Researcher: The target is a DNA replication/recombination mediator RecO N-terminal domain-containing protein from Verrucomicrobiota.

Target sequence: MPDPELEIRGVLLNQEDTGENFSRLTLFSTHGLLRCLLRKSRKLSAVSPPDLFDEVEIILQPPKNQGISFVKEYQVLQKRMSLAMDRSRFETAGFLARFYIDNGEHLLDSPQFYRILQNALGSLLEDGFPPTVLVKSLFLFAREEGLPVKESWLSDLPSKTLEQAVTLLKRPVKESGDLNDLVPSLLESLCQWLRTDTELRC

Starting nanobody: QVQLQESGGGLVQPGGSLRLSCAASGDISTLISMGWYRQSPGKQRELVATIYSDGNTDHVYSVKGRFTISRENAKNAWYLQMNSLKPEDTGVYYCHAFDDWEGSSWGQGTQVTVSS

Predicted starting complex, target first:
Amino acid sequence: MPDPELEIRGVLLNQEDTGENFSRLTLFSTHGLLRCLLRKSRKLSAVSPPDLFDEVEIILQPPKNQGISFVKEYQVLQKRMSLAMDRSRFETAGFLARFYIDNGEHLLDSPQFYRILQNALGSLLEDGFPPTVLVKSLFLFAREEGLPVKESWLSDLPSKTLEQAVTLLKRPVKESGDLNDLVPSLLESLCQWLRTDTELRC
Amino acid sequence: QVQLQESGGGLVQPGGSLRLSCAASGDISTLISMGWYRQSPGKQRELVATIYSDGNTDHVYSVKGRFTISRENAKNAWYLQMNSLKPEDTGVYYCHAFDDWEGSSWGQGTQVTVSS
Repeated sequence: MPDPELEIRGVLLNQEDTGENFSRLTLFSTHGLLRCLLRKSRKLSAVSPPDLFDEVEIILQPPKNQGISFVKEYQVLQKRMSLAMDRSRFETAGFLARFYIDNGEHLLDSPQFYRILQNALGSLLEDGFPPTVLVKSLFLFAREEGLPVKESWLSDLPSKTLEQAVTLLKRPVKESGDLNDLVPSLLESLCQWLRTDTELRC
Repeated sequence: QVQLQESGGGLVQPGGSLRLSCAASGDISTLISMGWYRQSPGKQRELVATIYSDGNTDHVYSVKGRFTISRENAKNAWYLQMNSLKPEDTGVYYCHAFDDWEGSSWGQGTQVTVSS
């Protein structure tokens, strides 16, 4: 077989122009954080480029000189442009993108971080309450990273708040509306724990 | 935490078919997603197919049209029908479940070997 092309599924976290002919893509893939170059097409019939937060499948060409990889082909698997129609959902998706970019270089090699991100974005698309989406997503992220979020953060909450937090974390996002008023303070508490008690940037 | 057990792996010739089964120890109707991953020698574990709680399915590009994921909530099980198998599909196949509280659960894996 010829040199294998790398087939990757990922979420587009950032896209920026690099000169006239290329866009630099930052994706979070099933194999972690990935940067690659996409050649800009000037043809009207070309497949439209991915938008932020789209799930894509890409085929990368191996780099010739150990540099950055180039995109050979791509397919958009899930469009997520509707996130931009609501400020709170868009800001939450942006927070997740920053979080994964800031922390993604040193993650354990686990495909579950990709699943955690995908579930969060899916919940936002289904009108999930953004603070609830964030709390649940960050909690699962911390658990997958091997951090003692359950034993240290959750268990140290006051008894009444602990009961509510456990209920929130066990329920689907769309079934948690009765707890919405309490979730922003819970999210702030979790973010504070991540910033002070772990190496994660939050 | 849900316990998962795969079955249905084996040796098959190129072009053949296999059906993998994943049996779960508990109610799968509460899971966000159920899926299959595979790991080939010398490679990282990769997604193959996912079925979500709403019934929507998703397949990685390299198996699209050849593999079909399905589930049976009443039996707490999901399946991967693998058709038109290629040597590249050789690997250990793991079933996977995901929920908001426990996160990921994995089976122990079942070997699939496609060889003439």

Modeller: All structures and binding outcomes here are predicted by a model, not measured experimentally.

Researcher: Numbering sequentially along each chain, what do the nanobody edits D58->I in CDR2 and S104->A in CDR3 do?

Modeller: They are computed to be strongly unfavorable. D58 forms a salt bridge with target R9, and S104 hydrogen-bonds to target Q112. Neither replacement side chain can do that, and no reliable pose emerges. Either loss could matter.

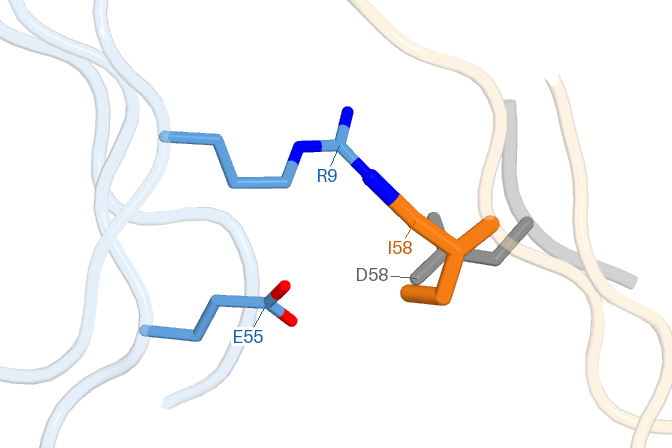
D58->I near target R9 and E55, with the old side chain gray, the new one orange and target residues blue. Throughout, dashed lines are the polar contacts of just the one model drawn; the text goes by what most predictions agree on, which may be fewer bonds.

Researcher: What about T50->D in CDR2?

Modeller: Predicted affinity is higher, and this becomes the baseline. T50 only grazes R115 on a target helix, whereas D50 forms a salt bridge with it. That charge pairing seems to outweigh the hydrogen bonds lost from binder Y52 to target R115 and from binder H96 to target Q112.

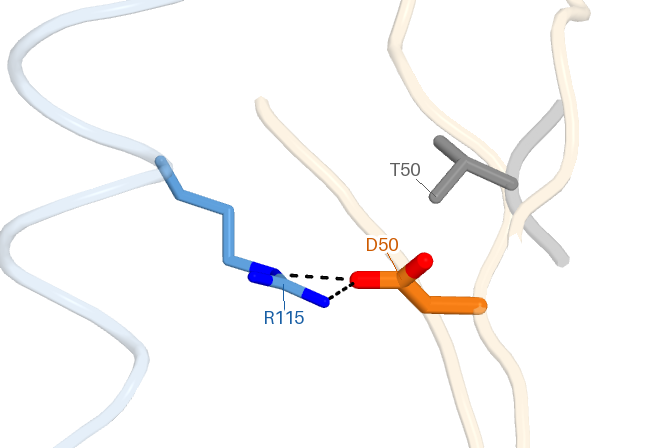
T50->D beside target R115.

Researcher: And S33->E in CDR1 with D58->Q?

Modeller: The pair is inferior by the score. S33 lightly touches target Q112 and R115, and D58 pairs with target R9. The nanobody now docks differently, with neither new residue holding a steady contact. Losing the salt bridge may contribute.

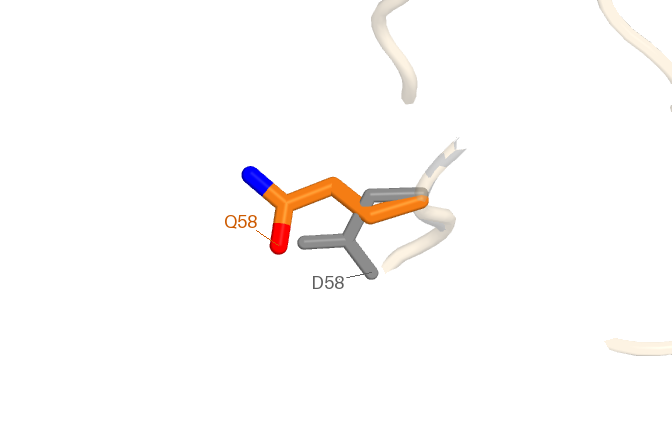
D58->Q, with the old binder laid onto the new pose.

Researcher: How do D99->F and G103->S in CDR3 fare?

Modeller: They are heavily disfavored by the calculation. Both original residues just brush target L140, and the variant has no dependable pose. Such faint contacts don't explain the result, though a bulky ring or the loss of a flexible glycine might distort the loop.

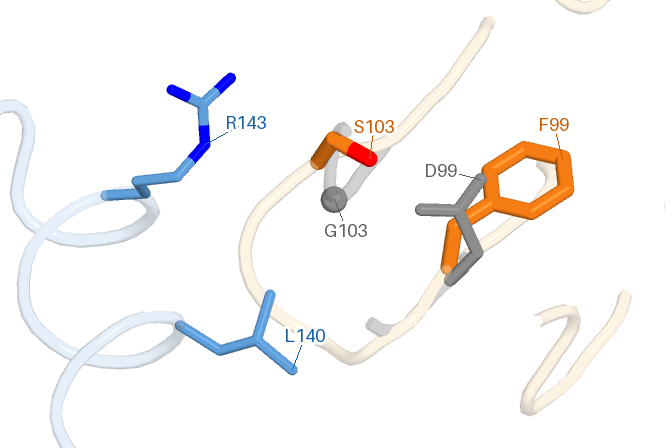
D99->F and G103->S laid onto the earlier pose, near target L140 and R143.

Researcher: What does D54->S in CDR2 do alone?

Modeller: It is predicted to diminish binding sharply. D54 has no steady target contact, yet with serine the model cannot place the nanobody reliably. The contacts offer no explanation.

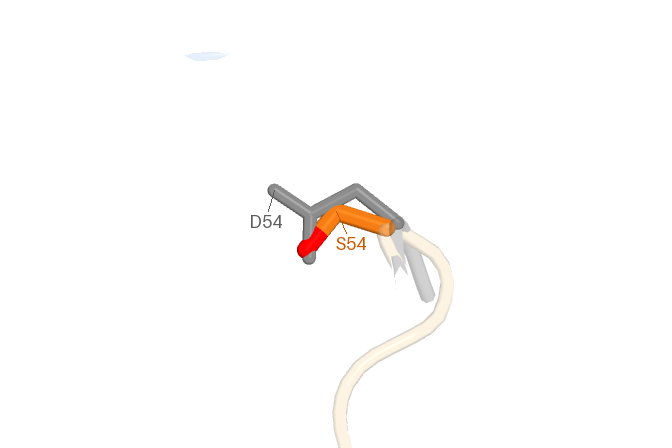
D54->S, with the variant laid onto the earlier pose.

Researcher: What about D50->F with W101->Y in CDR3?

Modeller: Predicted affinity is much lower. F50 rests against target R115 but cannot form a salt bridge. W101 packs against target F139, K150, L154, V166, L169 and K170, and its backbone hydrogen-bonds to target R143. The smaller tyrosine keeps most of that packing but loses V166 and the backbone bond. Both edits plausibly cost something.

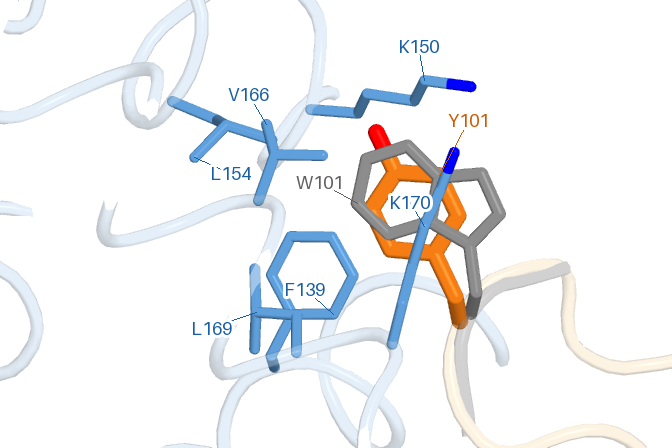
W101->Y among target F139, K150, L154, V166, L169 and K170.

Researcher: And D50->S with Y52->W, both in CDR2?

Modeller: That design is far inferior by the score. S50 trades the salt bridge to target R115 for a hydrogen bond. W52 keeps tyrosine's packing against R115 and reaches target Q118, while binder E102 gains a salt bridge to target R143. These gains may not repay the missing charge, or tryptophan may itself fit poorly.

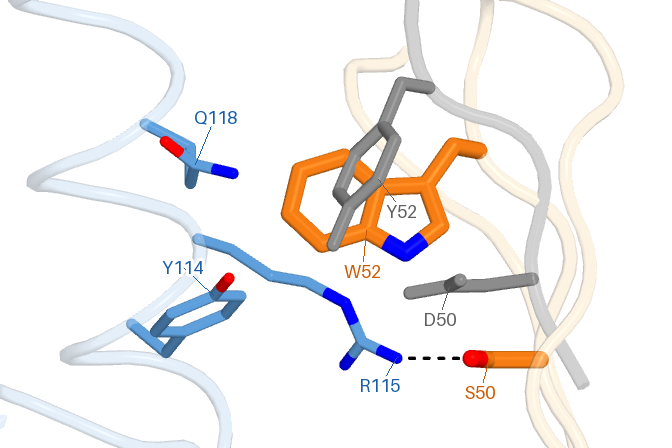
Y52->W and D50->S near target Y114, R115 and Q118.

Researcher: How about I32->L in CDR1 with D100->Q in CDR3?

Modeller: The combination is computed to be unfavorable. Leucine lies against target N119 just as isoleucine does. Q100 gives up aspartate's packing and salt bridge with target K136, hydrogen-bonding to the target backbone at K170 instead. Leaving K136 is the more visible change, though it isn't isolated.

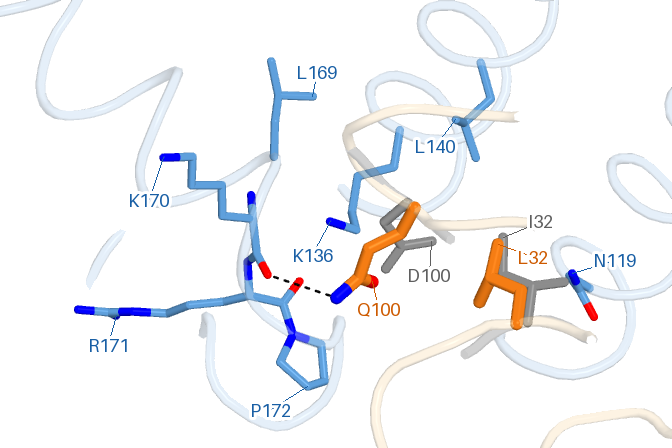
D100->Q and I32->L with target N119, K136, L140 and K170.

Researcher: What happens with Y52->H and F98->Y in CDR3?

Modeller: The calculation disfavors them. In the baseline, Y52 lies against target R115, and F98 against target Q112 and I116. The variant binds in another pose, where H52 has no steady partner and Y98 merely skims target K170. A smaller ring at 52 or an added hydroxyl at 98 could upset the fit.

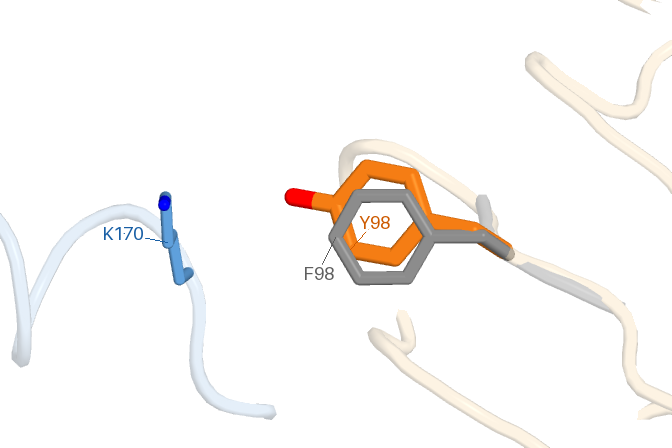
F98->Y near target K170, with the old binder laid onto the new pose.

Researcher: And S53->Y in CDR2 with F98->L?

Modeller: They are predicted to boost binding greatly, and both enter the baseline. S53 hardly reaches target N119, while the longer Y53 hydrogen-bonds to target E126. L98 keeps target Q112 but exchanges I116 for E144, and binder S104 gains side-chain and backbone hydrogen bonds to E144. Leucine may let CDR3 settle against that helix, but the credit cannot be divided between the edits.

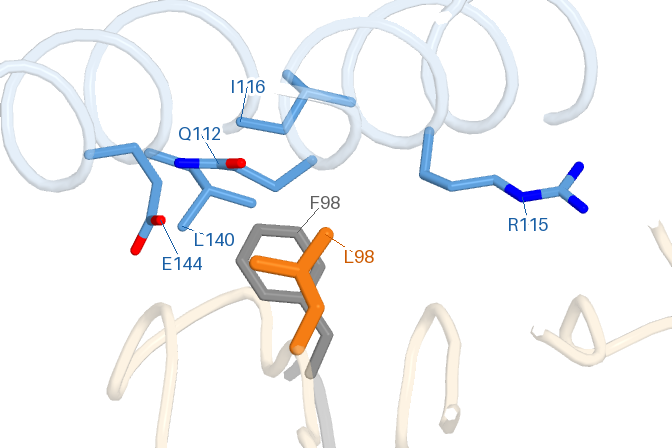
F98->L among target Q112, R115, I116, L140 and E144.

Researcher: What do Y52->E and D99->G do?

Modeller: Predicted affinity is lower. Y52 now packs against target R115, Q118 and N119 and hydrogen-bonds to the backbone of the last two. E52 forms a salt bridge with R115, but loses the other contacts and sits near the like charge of target E55. Binder Y53 also loses its bond to target E126. Position 99 scarcely touches target L140 either way, so the contacts point to 52, although glycine could loosen CDR3.

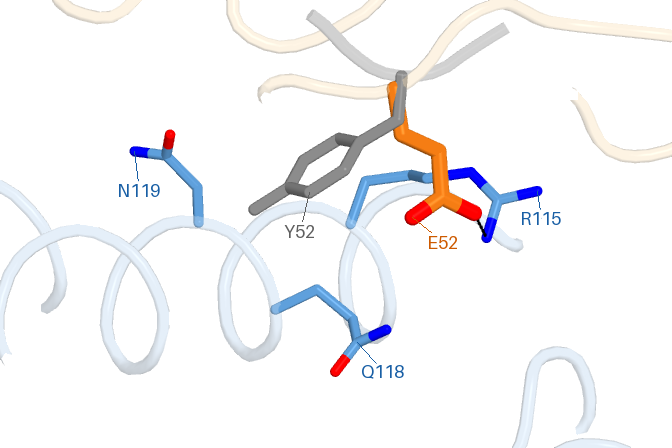
Y52->E beside target R115, Q118 and N119.

Researcher: What about D54->S together with D100->T?

Modeller: This design is superior by the score and becomes the baseline. T100 packs against target K136 in place of aspartate's salt bridge, so a charge appears dispensable there. Position 54 still has no steady contact, and binder Y52 loses its bonds to the target backbone, so the contacts don't readily explain the gain. Since D54->S alone is strongly unfavorable in the earlier baseline, its effect seems to depend on context.

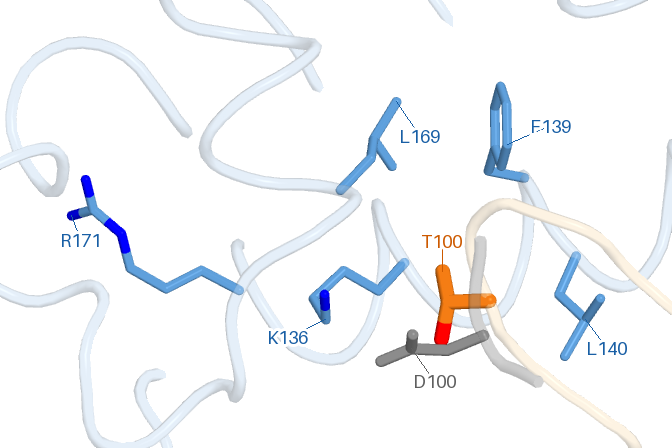
D100->T near target K136, F139, L140 and L169.

Researcher: And D50->E by itself?

Modeller: It is computed to be unfavorable. Glutamate keeps the salt bridge to target R115 and adds packing against it, but binder Y52 loses contact with target Q118. The charge is unchanged, so the extra length probably disturbs the local fit.

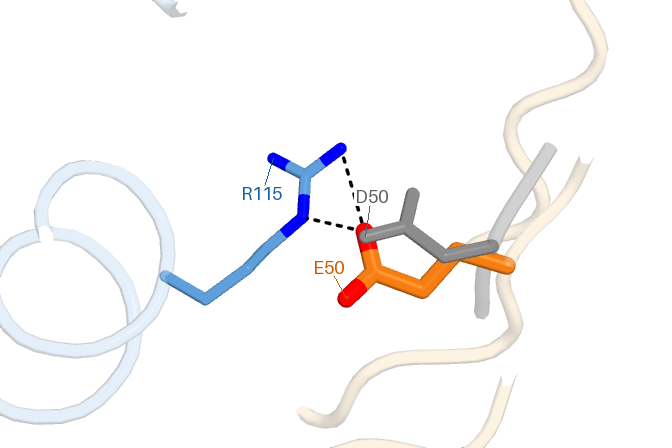
D50->E beside target R115.

Researcher: How does D50->Y with D58->I fare?

Modeller: It is predicted to diminish binding. Y50 packs against target R115 without a salt bridge, and binder Y52 loses its own packing there. Binder S33 and Y37 gain hydrogen bonds to R115, apparently without compensating. Position 58 has no steady contact before or after, making 50 the likelier cause.

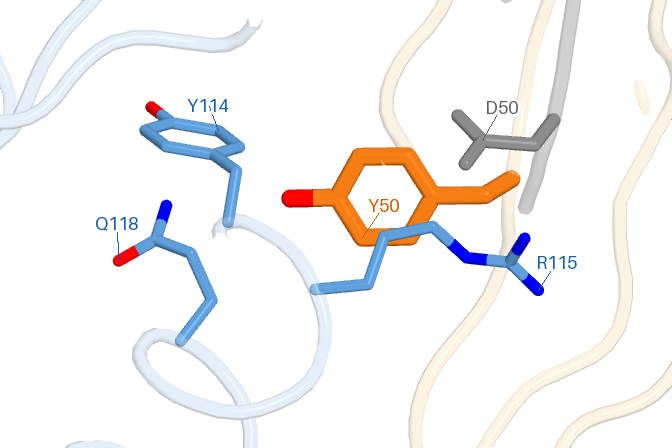
D50->Y near target Y114, R115 and Q118.

Researcher: And D50->N with D58->L?

Modeller: These are strongly disfavored by the calculation. Asparagine is similar to aspartate in size and hydrogen-bonds to target R115, but is neutral. L58 adds packing against target R9 and Y114, while binder L98 loses target Q112. The missing salt bridge is again a plausible cause, though leucine may also shift the interface.

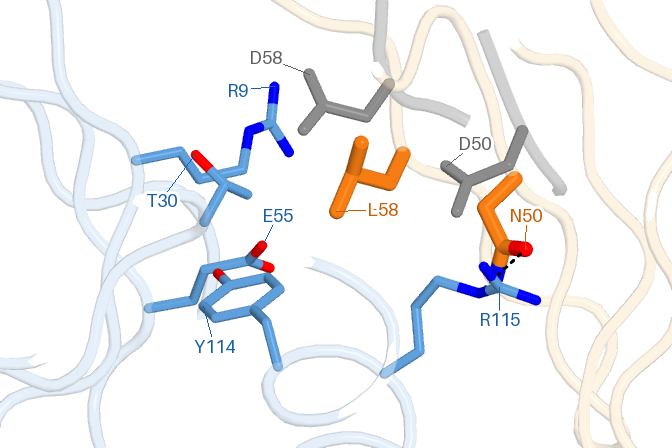
D58->L and D50->N with target R9, E55, Y114 and R115.

Researcher: Which design is best overall?

Modeller: The one carrying T50->D, S53->Y, D54->S, F98->L and D100->T. Its predicted affinity is much higher than the starting nanobody's, and its interface is modelled with confidence.

Final sequence: QVQLQESGGGLVQPGGSLRLSCAASGDISTLISMGWYRQSPGKQRELVADIYYSGNTDHVYSVKGRFTISRENAKNAWYLQMNSLKPEDTGVYYCHALDTWEGSSWGQGTQVTVSS

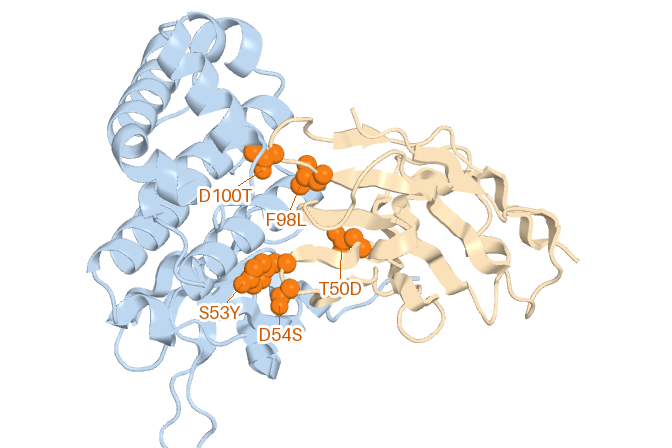
The final complex, with the target pale blue, the binder pale orange and side chains that differ from the start as orange spheres.

Researcher: What does this target want from a binder?

Modeller: In CDR2, the predictions favor a short acidic side chain at 50 facing target R115. Aspartate beats both threonine and glutamate in direct comparisons. Beside it, they favor Y52, whose ring lies against target R115 and Q118 and whose final hydrogen bonds go to R9 and E55 on the target's strands. Y53 is favored together with L98.

In CDR3, they favor that leucine against target Q112, L140 and E144, a small uncharged T100 against target K136, and S104 hydrogen-bonding to target E144. The large ring of W101 makes the broadest contact, spanning target F139, L154, V166, L169 and nearby lysines. Binder I32 adds packing against target N119, and framework Y37 and L47 cover target P111.

The predictions argue against lengthening or neutralizing D50, replacing Y52, shrinking W101, or changing D99 and G103 together, though most of that evidence comes from paired edits. They also caution against treating a residue with no target contact, such as binder 54, as free to change.